# A helical minibinder against a nucleoside diphosphate kinase regulator

Our target, a nucleoside diphosphate kinase regulator from Microvirga: MRENHDLPTISSTDYARLAGIATSGMRYRRIPSTARLLSGELRRARVVHASELPDDVVSMHSTVEFTDGITDRVRRATLVYPGEEDGGSGRISVLSPLGAALIGMAVGQSMRWHSATHGWRTLRVIRVVSEKERREPS

Our starting design, a minibinder of 93 residues: MKSLEEEVKDFKEELKDFDKFLKKVEKKPEDKKLRSEALRMAKKLFSAAEEIKELAEKENSASESFFKNMGAAENYLDSEIFYLSELEDEYNQ

Structure prediction before any mutation:
């Protein structure tokens, strides 16, 4: 079966800020190749109002459980804007191959990504907890 | 011979040193010495993370949280290796 569910879904709020990062503004980590990665995902994106973004879609500052196609172990990361990353807490910049692939993915969705250390691999999203998590109080 | 706990502690300290060194690259991305050293550090740390994971598997005493944290560090280092490699190509070509 042909799958079209690999198109990212991005909130209008995130899209506006991400588009600014991809085209201008920040010098940190914005070089042609990283800009191209993010721009490619944004061009493919279906843009929705923030209130309409499904809870199971990766958004900025989501914590994501996923498999990266390199090992069978489930990995965990928080997707962040450039400059907010660090190696100790699992914060991954949206201007990275993994981060650019994750933005807008839904739980259960798979797509290809290029690991700098292992080449092309298949990424699969297992679980998403958004910054605006909507679970019952207490 | 270092214990797993000592290896992890040293790795975390070296990772923090790498993060600080990256700030030097940010300020002077045209400086080939800084770019090259950062890339070397990132690759060395990635290899160290792989070795630590292998040791942890052999000892069969590491938690799921440990492997999750090491995986997070590896994903981070992979992204930095990508960035530094592309930055090197941008300036050396």
């Amino acid at each position: 079966m042909r799958e079209n569910h690999d198109l990212p879904t991005i909130s209008s709020t995130d899209y506006a800020r991400l588009a600014g990062i991809a085209t201008s503004g920040m010098r940190y980590r914005r070089i042609p190749s990283t800009a191209r990665l993010l721009s490619g995902e944004l061009r493919r994106a279906r843009v929705v109002h923030a209130s309409e973004l499904p809870d199971d879609v990766v958004s900025m500052h989501s914590t994501v459980e996923f498999t990266d196609g390199i090992t069978d172990r489930v990995r965990r990361a928080t997707l962040v804007y450039p400059g907010e990353e660090d190696g100790g807490s699992g914060r991954i910049s949206v201007l990275s191959p993994l981060g650019a692939a994750l933005i807008g993915m839904a739980v259960g969705q798979s797509m290809r990504w290029h690991s700098a250390t292992h080449g092309w691999r298949t990424l699969r999203v297992i679980r998403v907890v958004s910054e605006k998590e909507r679970r019952e109080p207490s | 011979m270092k214990s797993l706990e000592e290896e992890v502690k040293d790795f975390k300290e070296e990772l923090k040193d790498f993060d600080k060194f990256l700030k030097k690259v940010e300020k002077k991305p045209e400086d080939k010495k800084l770019r090259s050293e950062a890339l070397r550090m990132a690759k060395k740390l990635f290899s160290a993370a792989e070795e630590i994971k292998e040791l942890a598997e052999k000892e069969n005493s590491a938690s799921e949280s440990f492997f999750k944290n090491m995986g997070a560090a590896e994903n981070y280092l992979d992204s930095e290796i990508f960035y530094l490699s592309e930055l090197e190509d941008e300036y050396n070509q």

The binder lays its third helix across the site, flanked by the first two. Along that helix, the target presents Arg73, Arg75 and Arg76, a hydrophobic patch around Phe66 and Leu98, a loop from Ser115 to His118, and a stretch from Arg29 to Thr34. Its loop from Glu85 to Gly88 faces the first helix.

All structures and outcomes here are computed, and none has been checked by experiment. Every change is made to the binder, and each variant is compared with the best design so far, the parent sequence.

## D19N, Y83E and E86R

D19N, Y83E and E86R in the binder: likely a far poorer binder than the parent sequence. No reliable pose emerges. In the parent, Tyr83 rests on the target's Arg29 and Ile31, Glu86 hydrogen-bonds to its Ser33, and Asp19 only grazes it. Losing a ring and reversing a charge could each be costly.

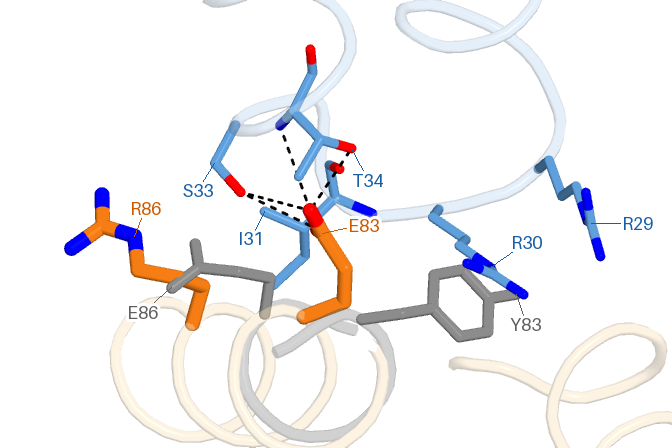
Y83E and E86R near target Arg29, Ile31 and Ser33, with old side chains gray, new ones orange and target residues blue. Throughout, dashed lines are the polar contacts of just the one model drawn; only those that persist from model to model count as bonds in the text.

## E26K, N75Y and F82L

The E26K, N75Y, F82L variant, modelled with the target, is seemingly a much weaker binder. Tyr75 keeps the asparagine's contacts and adds target Ile92, but the pose shifts. Lys26 loses the hydrogen bond to target Tyr28, and Leu82 reaches only Pro97, where phenylalanine also covered the target's Thr34 and Leu37.

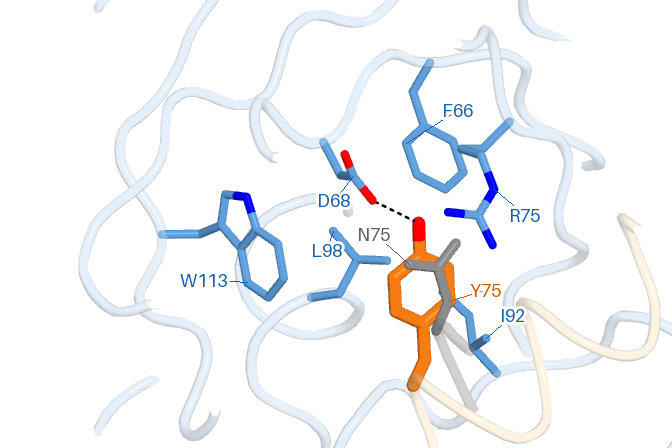
N75Y among target Phe66, Asp68, Ile92 and Leu98.

## Y76N and Y83W

Here we examine Y76N and Y83W. Predicted binding is sharply diminished, and the model cannot place the binder with confidence. Tyr76 lay against the target's Asp86 and Gly87, so asparagine may offer too little surface there, or tryptophan may fit poorly at 83.

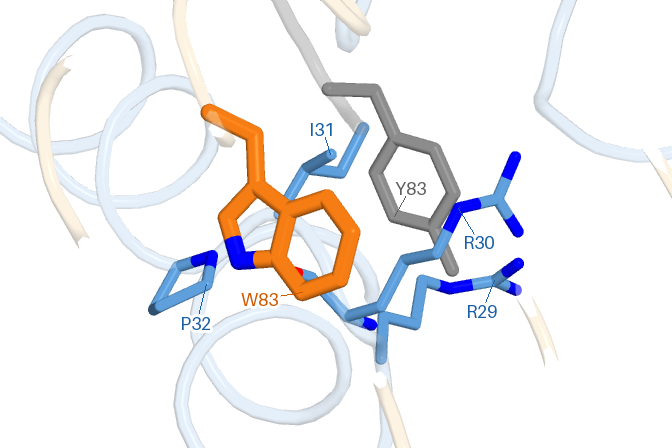
Y83W beside target Arg29 through Pro32.

## F46Y, N75I and I81W

F46Y, N75I and I81W: probably far poorer than the parent sequence. The pose becomes uncertain. Phe46 and Ile81 sat against the target's loop from Ala116 to His118, which larger side chains may crowd, and isoleucine cannot make Asn75's hydrogen bond to target Asp68.

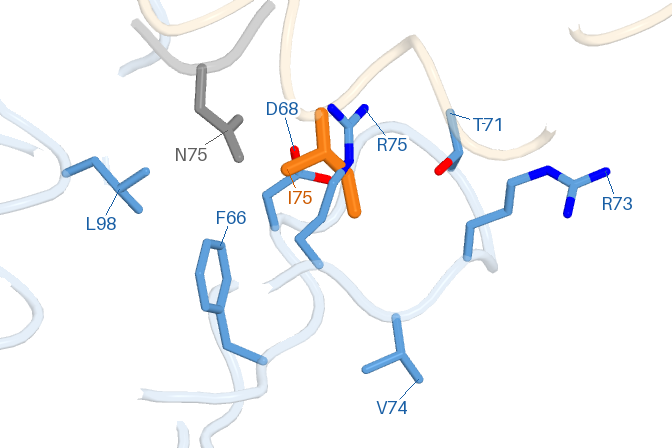
N75I, laid onto the parent's pose, near target Phe66, Asp68 and Leu98.

## D19Q and F67Y

The modelled D19Q, F67Y variant appears to be a much stronger binder. Asp19, on the first helix, scarcely reached the target, whereas Gln19 hydrogen-bonds to its Asp86 and the backbone of its Gly87. A longer, neutral amide plausibly suits this acidic loop. Tyr67 lies on target Arg73 as phenylalanine did. We cannot divide the credit, and both changes carry forward.

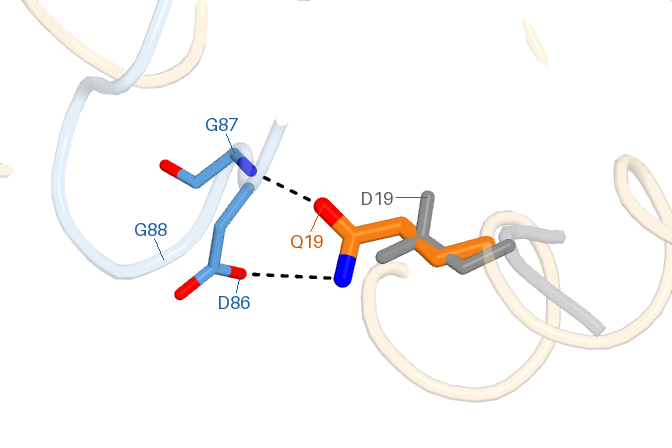
D19Q beside target Asp86, Gly87 and Gly88.

## E26L and E80D

Next we examine E26L and E80D. They greatly reduce predicted binding, leaving no dependable pose. Both glutamates formed salt bridges with target Arg29, and Glu26 also bonded to target Tyr28. Leucine can do neither, and aspartate may fall short.

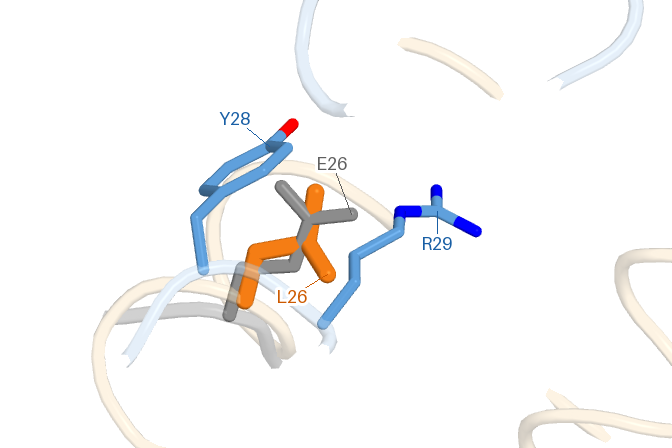
E26L, laid onto the parent's pose, by target Tyr28 and Arg29.

## I81L and L87E

I81L and L87E in the binder: likely much poorer than the parent sequence. Leu81 only brushes the target's Ala116, on which isoleucine packed, and Glu87 loses a faint contact with its Ile31. Binder Glu26 also lets go of target Tyr28. These modest losses do not fully explain so large a drop.

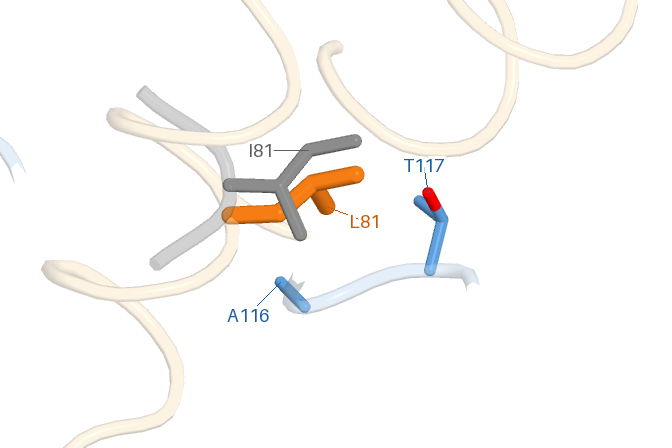
I81L next to target Ala116 and Thr117.

## D78E and F82L

The D78E, F82L variant is, in the model, a far weaker binder. It finds no convincing placement. Asp78 hydrogen-bonded to the target's Thr117 and to the backbone of Ala116 and Thr117, an arrangement that one extra carbon could upset. Phe82's ring is gone too, so the cause remains open.

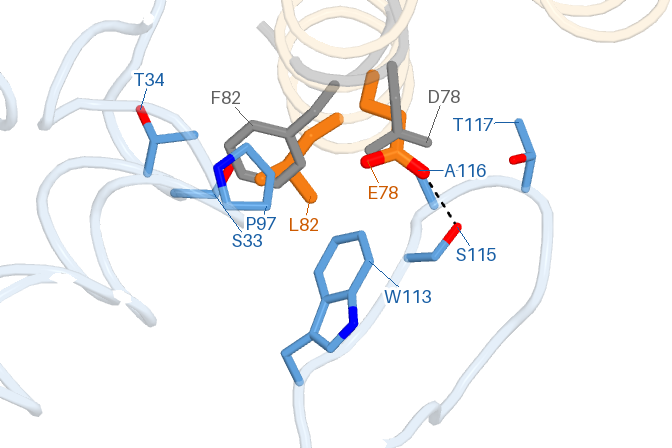
D78E and F82L with target Thr34, Pro97 and Ser115 through Thr117.

## A72G and Y83I

Now consider A72G and Y83I. Predicted binding is essentially unaffected. Position 72 barely meets the target either way, while Ile83 gives up target Arg29 and grazes Leu95. New contacts from binder Ser65 and Lys68 to target Arg76 may compensate. A ring at 83 seems dispensable here, but the parent stays.

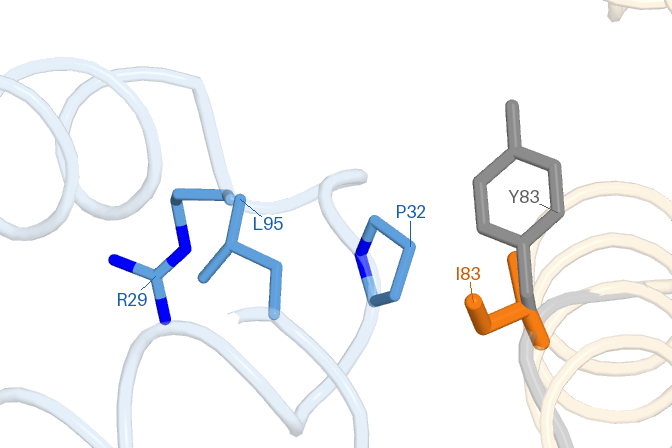
Y83I with target Arg29, Pro32 and Leu95.

## L22Q, K53H and F82L

L22Q, K53H and F82L: expected to bind far less well than the parent sequence. Position 22 remains marginal, and His53 removes a positive charge near target Arg75. But Leu82 again holds only target Pro97, the pose moves, and Gln19 loses its bond to target Gly87. All three variants with Leu82 fare badly, though none isolates it.

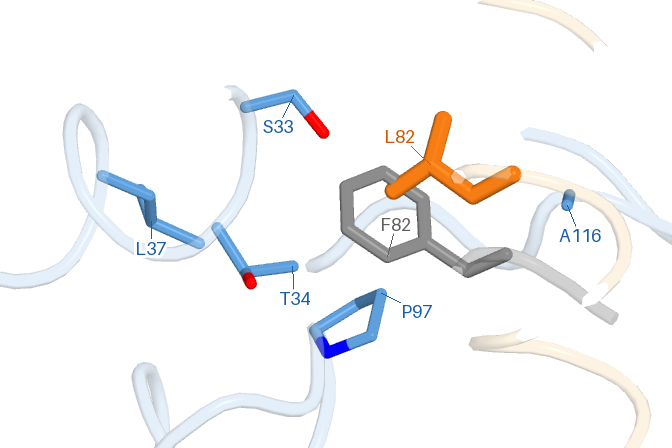
F82L near target Thr34, Leu37 and Pro97.

## D78N, E80D and E86D

The modelled D78N, E80D, E86D variant looks like a much weaker binder. Its position on the target is unresolved. These conservative changes touch three polar contacts, with the target's Thr117 loop, Arg29 and Ser33, suggesting that exact charge or reach matters in at least one.

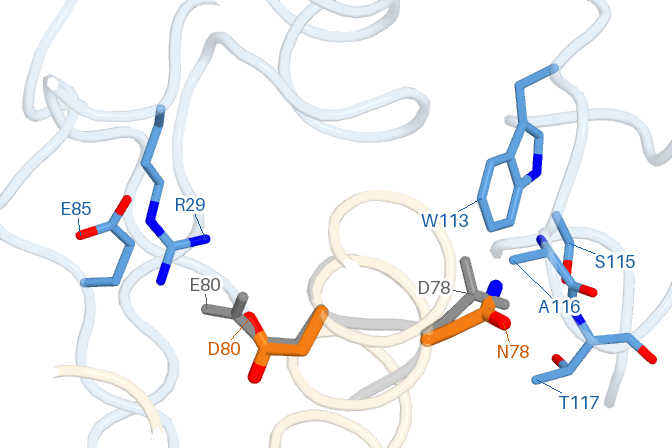
D78N and E80D, laid onto the parent's pose, near target Arg29, Glu85 and Ser115 through Thr117.

## K28N, G71S and N75L

Here we examine K28N, G71S and N75L. Predicted binding is enhanced. Leu75 trades the hydrogen bond to target Asp68 for packing on the target's Phe66, Arg75, Leu98 and Trp113, a largely nonpolar setting that should suit it. Ser71 keeps glycine's backbone bond to target Arg75 and adds another hydrogen bond. Position 28, in a binder loop, stays out of contact. All three carry forward.

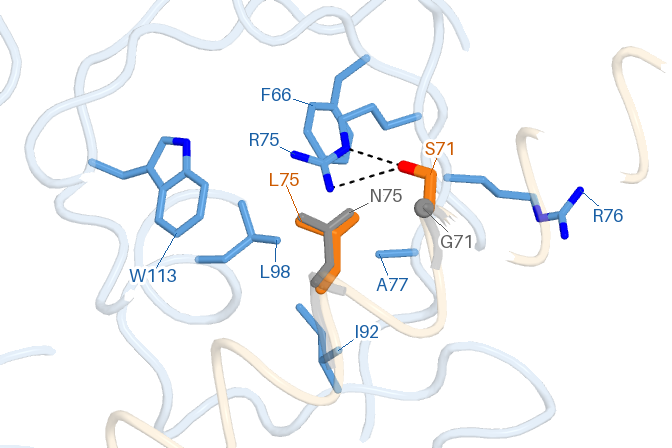
N75L and G71S with target Phe66, Arg75, Leu98 and Trp113.

## Y67F and E74K

Y67F and E74K in the binder: likely far poorer than the parent sequence. No trustworthy pose remains. Glu74 paired with target Arg75, which lysine should repel. That seems the likelier cause, since Phe67 packed on target Arg73 in the starting design, though losing the hydroxyl may contribute.

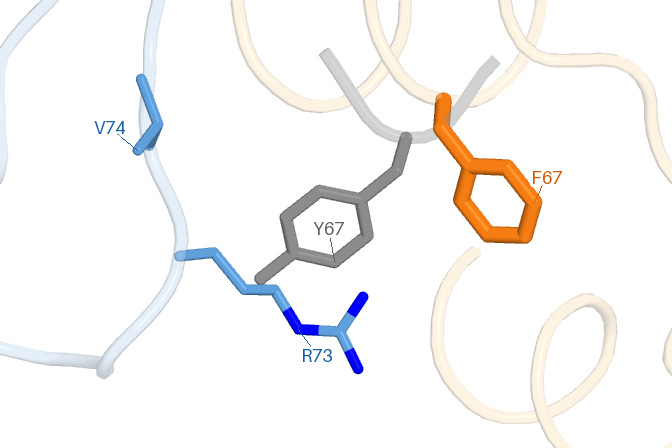
Y67F beside target Arg73 and Val74.

## Q19Y, E26Y and Y67W

The Q19Y, E26Y, Y67W variant, as modelled, is seemingly a weaker binder. All three rings find packing, on the target's Gly87, Arg29 and Arg73 respectively. However, Gln19's hydrogen bonds and Glu26's polar contacts disappear, and aromatic surface apparently does not make up for them.

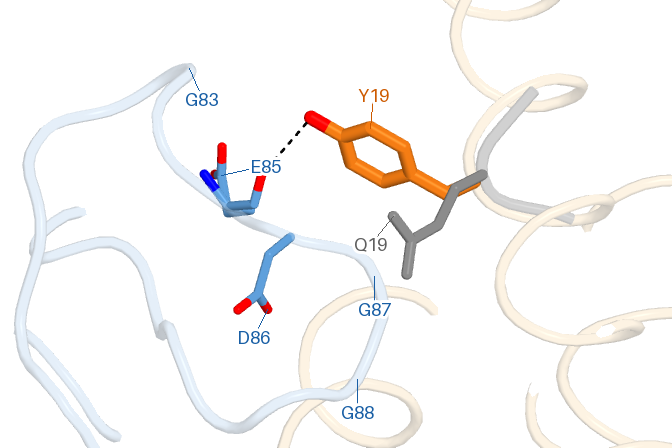
Q19Y by target Glu85 through Gly88.

## N69D and F82N

We turn to N69D and F82N. Predicted binding is diminished. Asp69 hardly reaches target Arg76 despite its opposite charge, whereas asparagine hydrogen-bonded to it. Asn82 retains only target Pro97 from the phenylalanine's contacts, and Gln19 loses its bond to target Asp86.

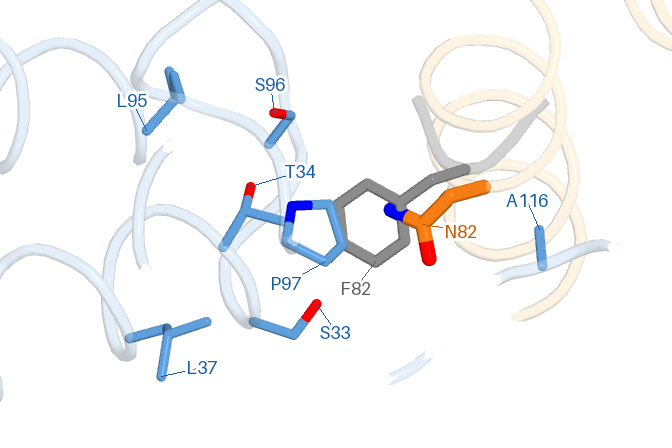
F82N near target Thr34, Leu37 and Pro97.

## E26K, L75V and E80F

E26K, L75V and E80F: probably a far poorer binder than the parent sequence. Lys26 swaps the target's Tyr28 and Arg29 for a salt bridge with its Glu85, and Phe80 also leaves Arg29 for Glu85. Val75 touches the target's Phe66 and Ile92 but misses Arg75, Leu98 and Trp113, so it may underfill the patch.

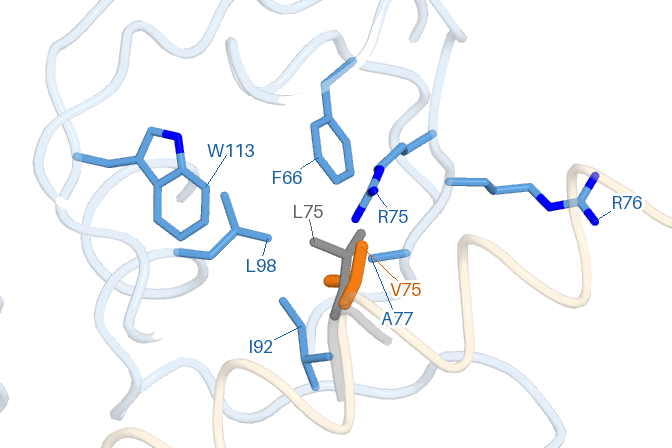
L75V with target Phe66, Ile92, Leu98 and Trp113.

## E26K, L75F and S79G

The modelled E26K, L75F, S79G variant seems a much weaker binder. Lys26 only grazes target Glu85. Phe75 keeps leucine's partners, yet Ser71's backbone bond and Glu74's salt bridge to target Arg75 vanish, as does Glu80's to target Arg29. The ring may crowd its neighbors, and glycine at the lightly contacting position 79 may loosen the helix.

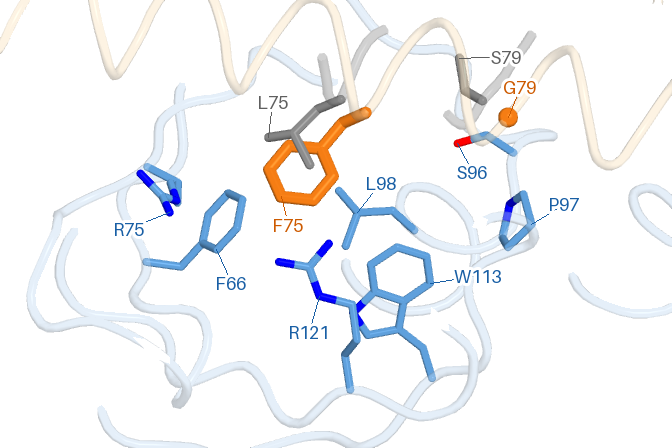
L75F and S79G with target Phe66, Arg75, Ser96, Pro97 and Trp113.

## E26K, S65E and F82N

Here we examine E26K, S65E and F82N. Predicted binding is enhanced. Binder Glu65 forms a salt bridge with target Arg76, where serine had no steady contact. Lys26 pairs with target Glu85 in place of Tyr28 and Arg29. Asn82 keeps target Pro97, drops Leu37 and now hydrogen-bonds to Thr34. E26K and F82N both appeared in weaker variants, so their value may depend on context, or S65E may supply the gain. All three carry forward.

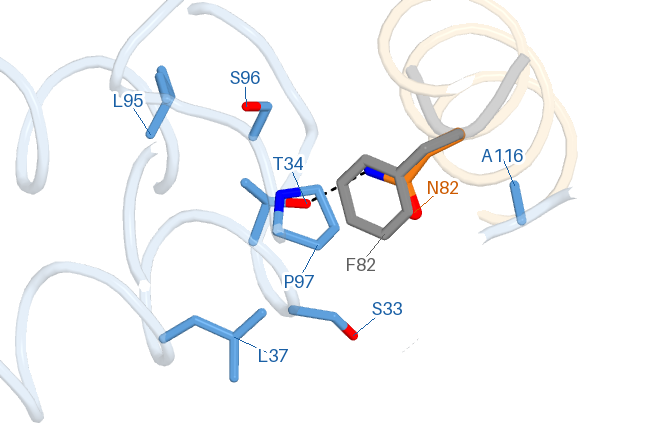
F82N with target Ser33, Thr34 and Pro97.

## L15R, Y67E and L87K

L15R, Y67E and L87K in the binder: likely poorer than the parent sequence. Arg15 adds a hydrogen bond to the backbone of target Gly87, Glu67 replaces ring packing on target Arg73 with a salt bridge, and position 87 stays peripheral. Meanwhile, binder Glu86 loses its bond to target Ser33 and its packing on Pro32, which may outweigh the new polar contacts.

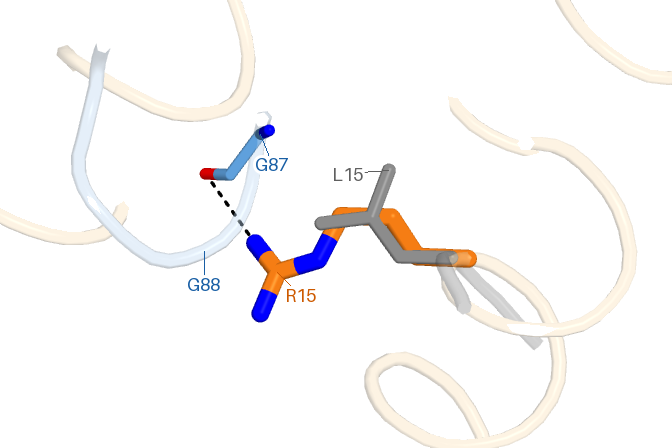
L15R beside target Gly87 and Gly88.

## What this target wants

The best design overall carries D19Q, E26K, K28N, S65E, F67Y, G71S, N75L and F82N. It has a confidently modelled interface and is predicted to bind far better than the start.

Its sequence: MKSLEEEVKDFKEELKDFQKFLKKVKKNPEDKKLRSEALRMAKKLFSAAEEIKELAEKENSASEEFYKNMSAAELYLDSEINYLSELEDEYNQ

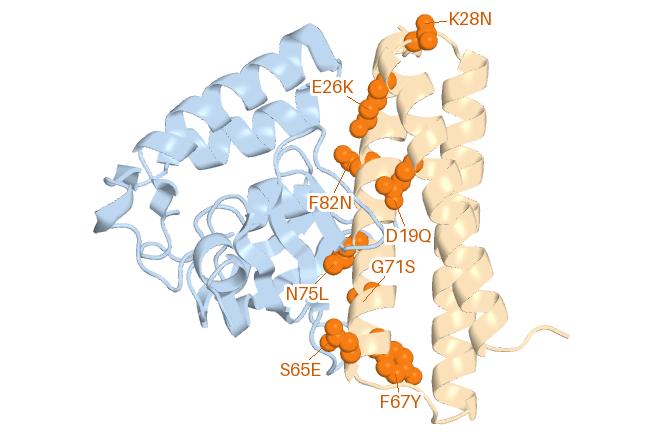
The whole final complex, with the target pale blue, the binder pale orange and the changed side chains as orange spheres.

Because the changes came in groups, each preference is an inference. At the center, the predictions favor leucine at binder position 75, filling the target's patch of Phe66, Ile92, Leu98 and Trp113. Beside it, they favor keeping Asp78, Ile81 and Phe46 against the target's loop from Ser115 to His118.

For the target's arginines, they favor binder Glu65 and Asn69 at Arg76, Ser71 and Glu74 at Arg75, and Tyr67 on Arg73. The target's acidic loop appears suited to a neutral amide at 19, the ring of Tyr76 and, in this background, lysine at 26. Near the target's Ser33 and Thr34, the predictions favor glutamate at 86 and either phenylalanine or a hydrogen-bonding asparagine at 82.

They weigh against smaller or aromatic replacements for Leu75, leucine at 82, positive charge at 74 or 86, and even conservative substitutions at 78, 80 and 81. A new contact seems most useful when this central packing and its neighboring hydrogen bonds stay intact.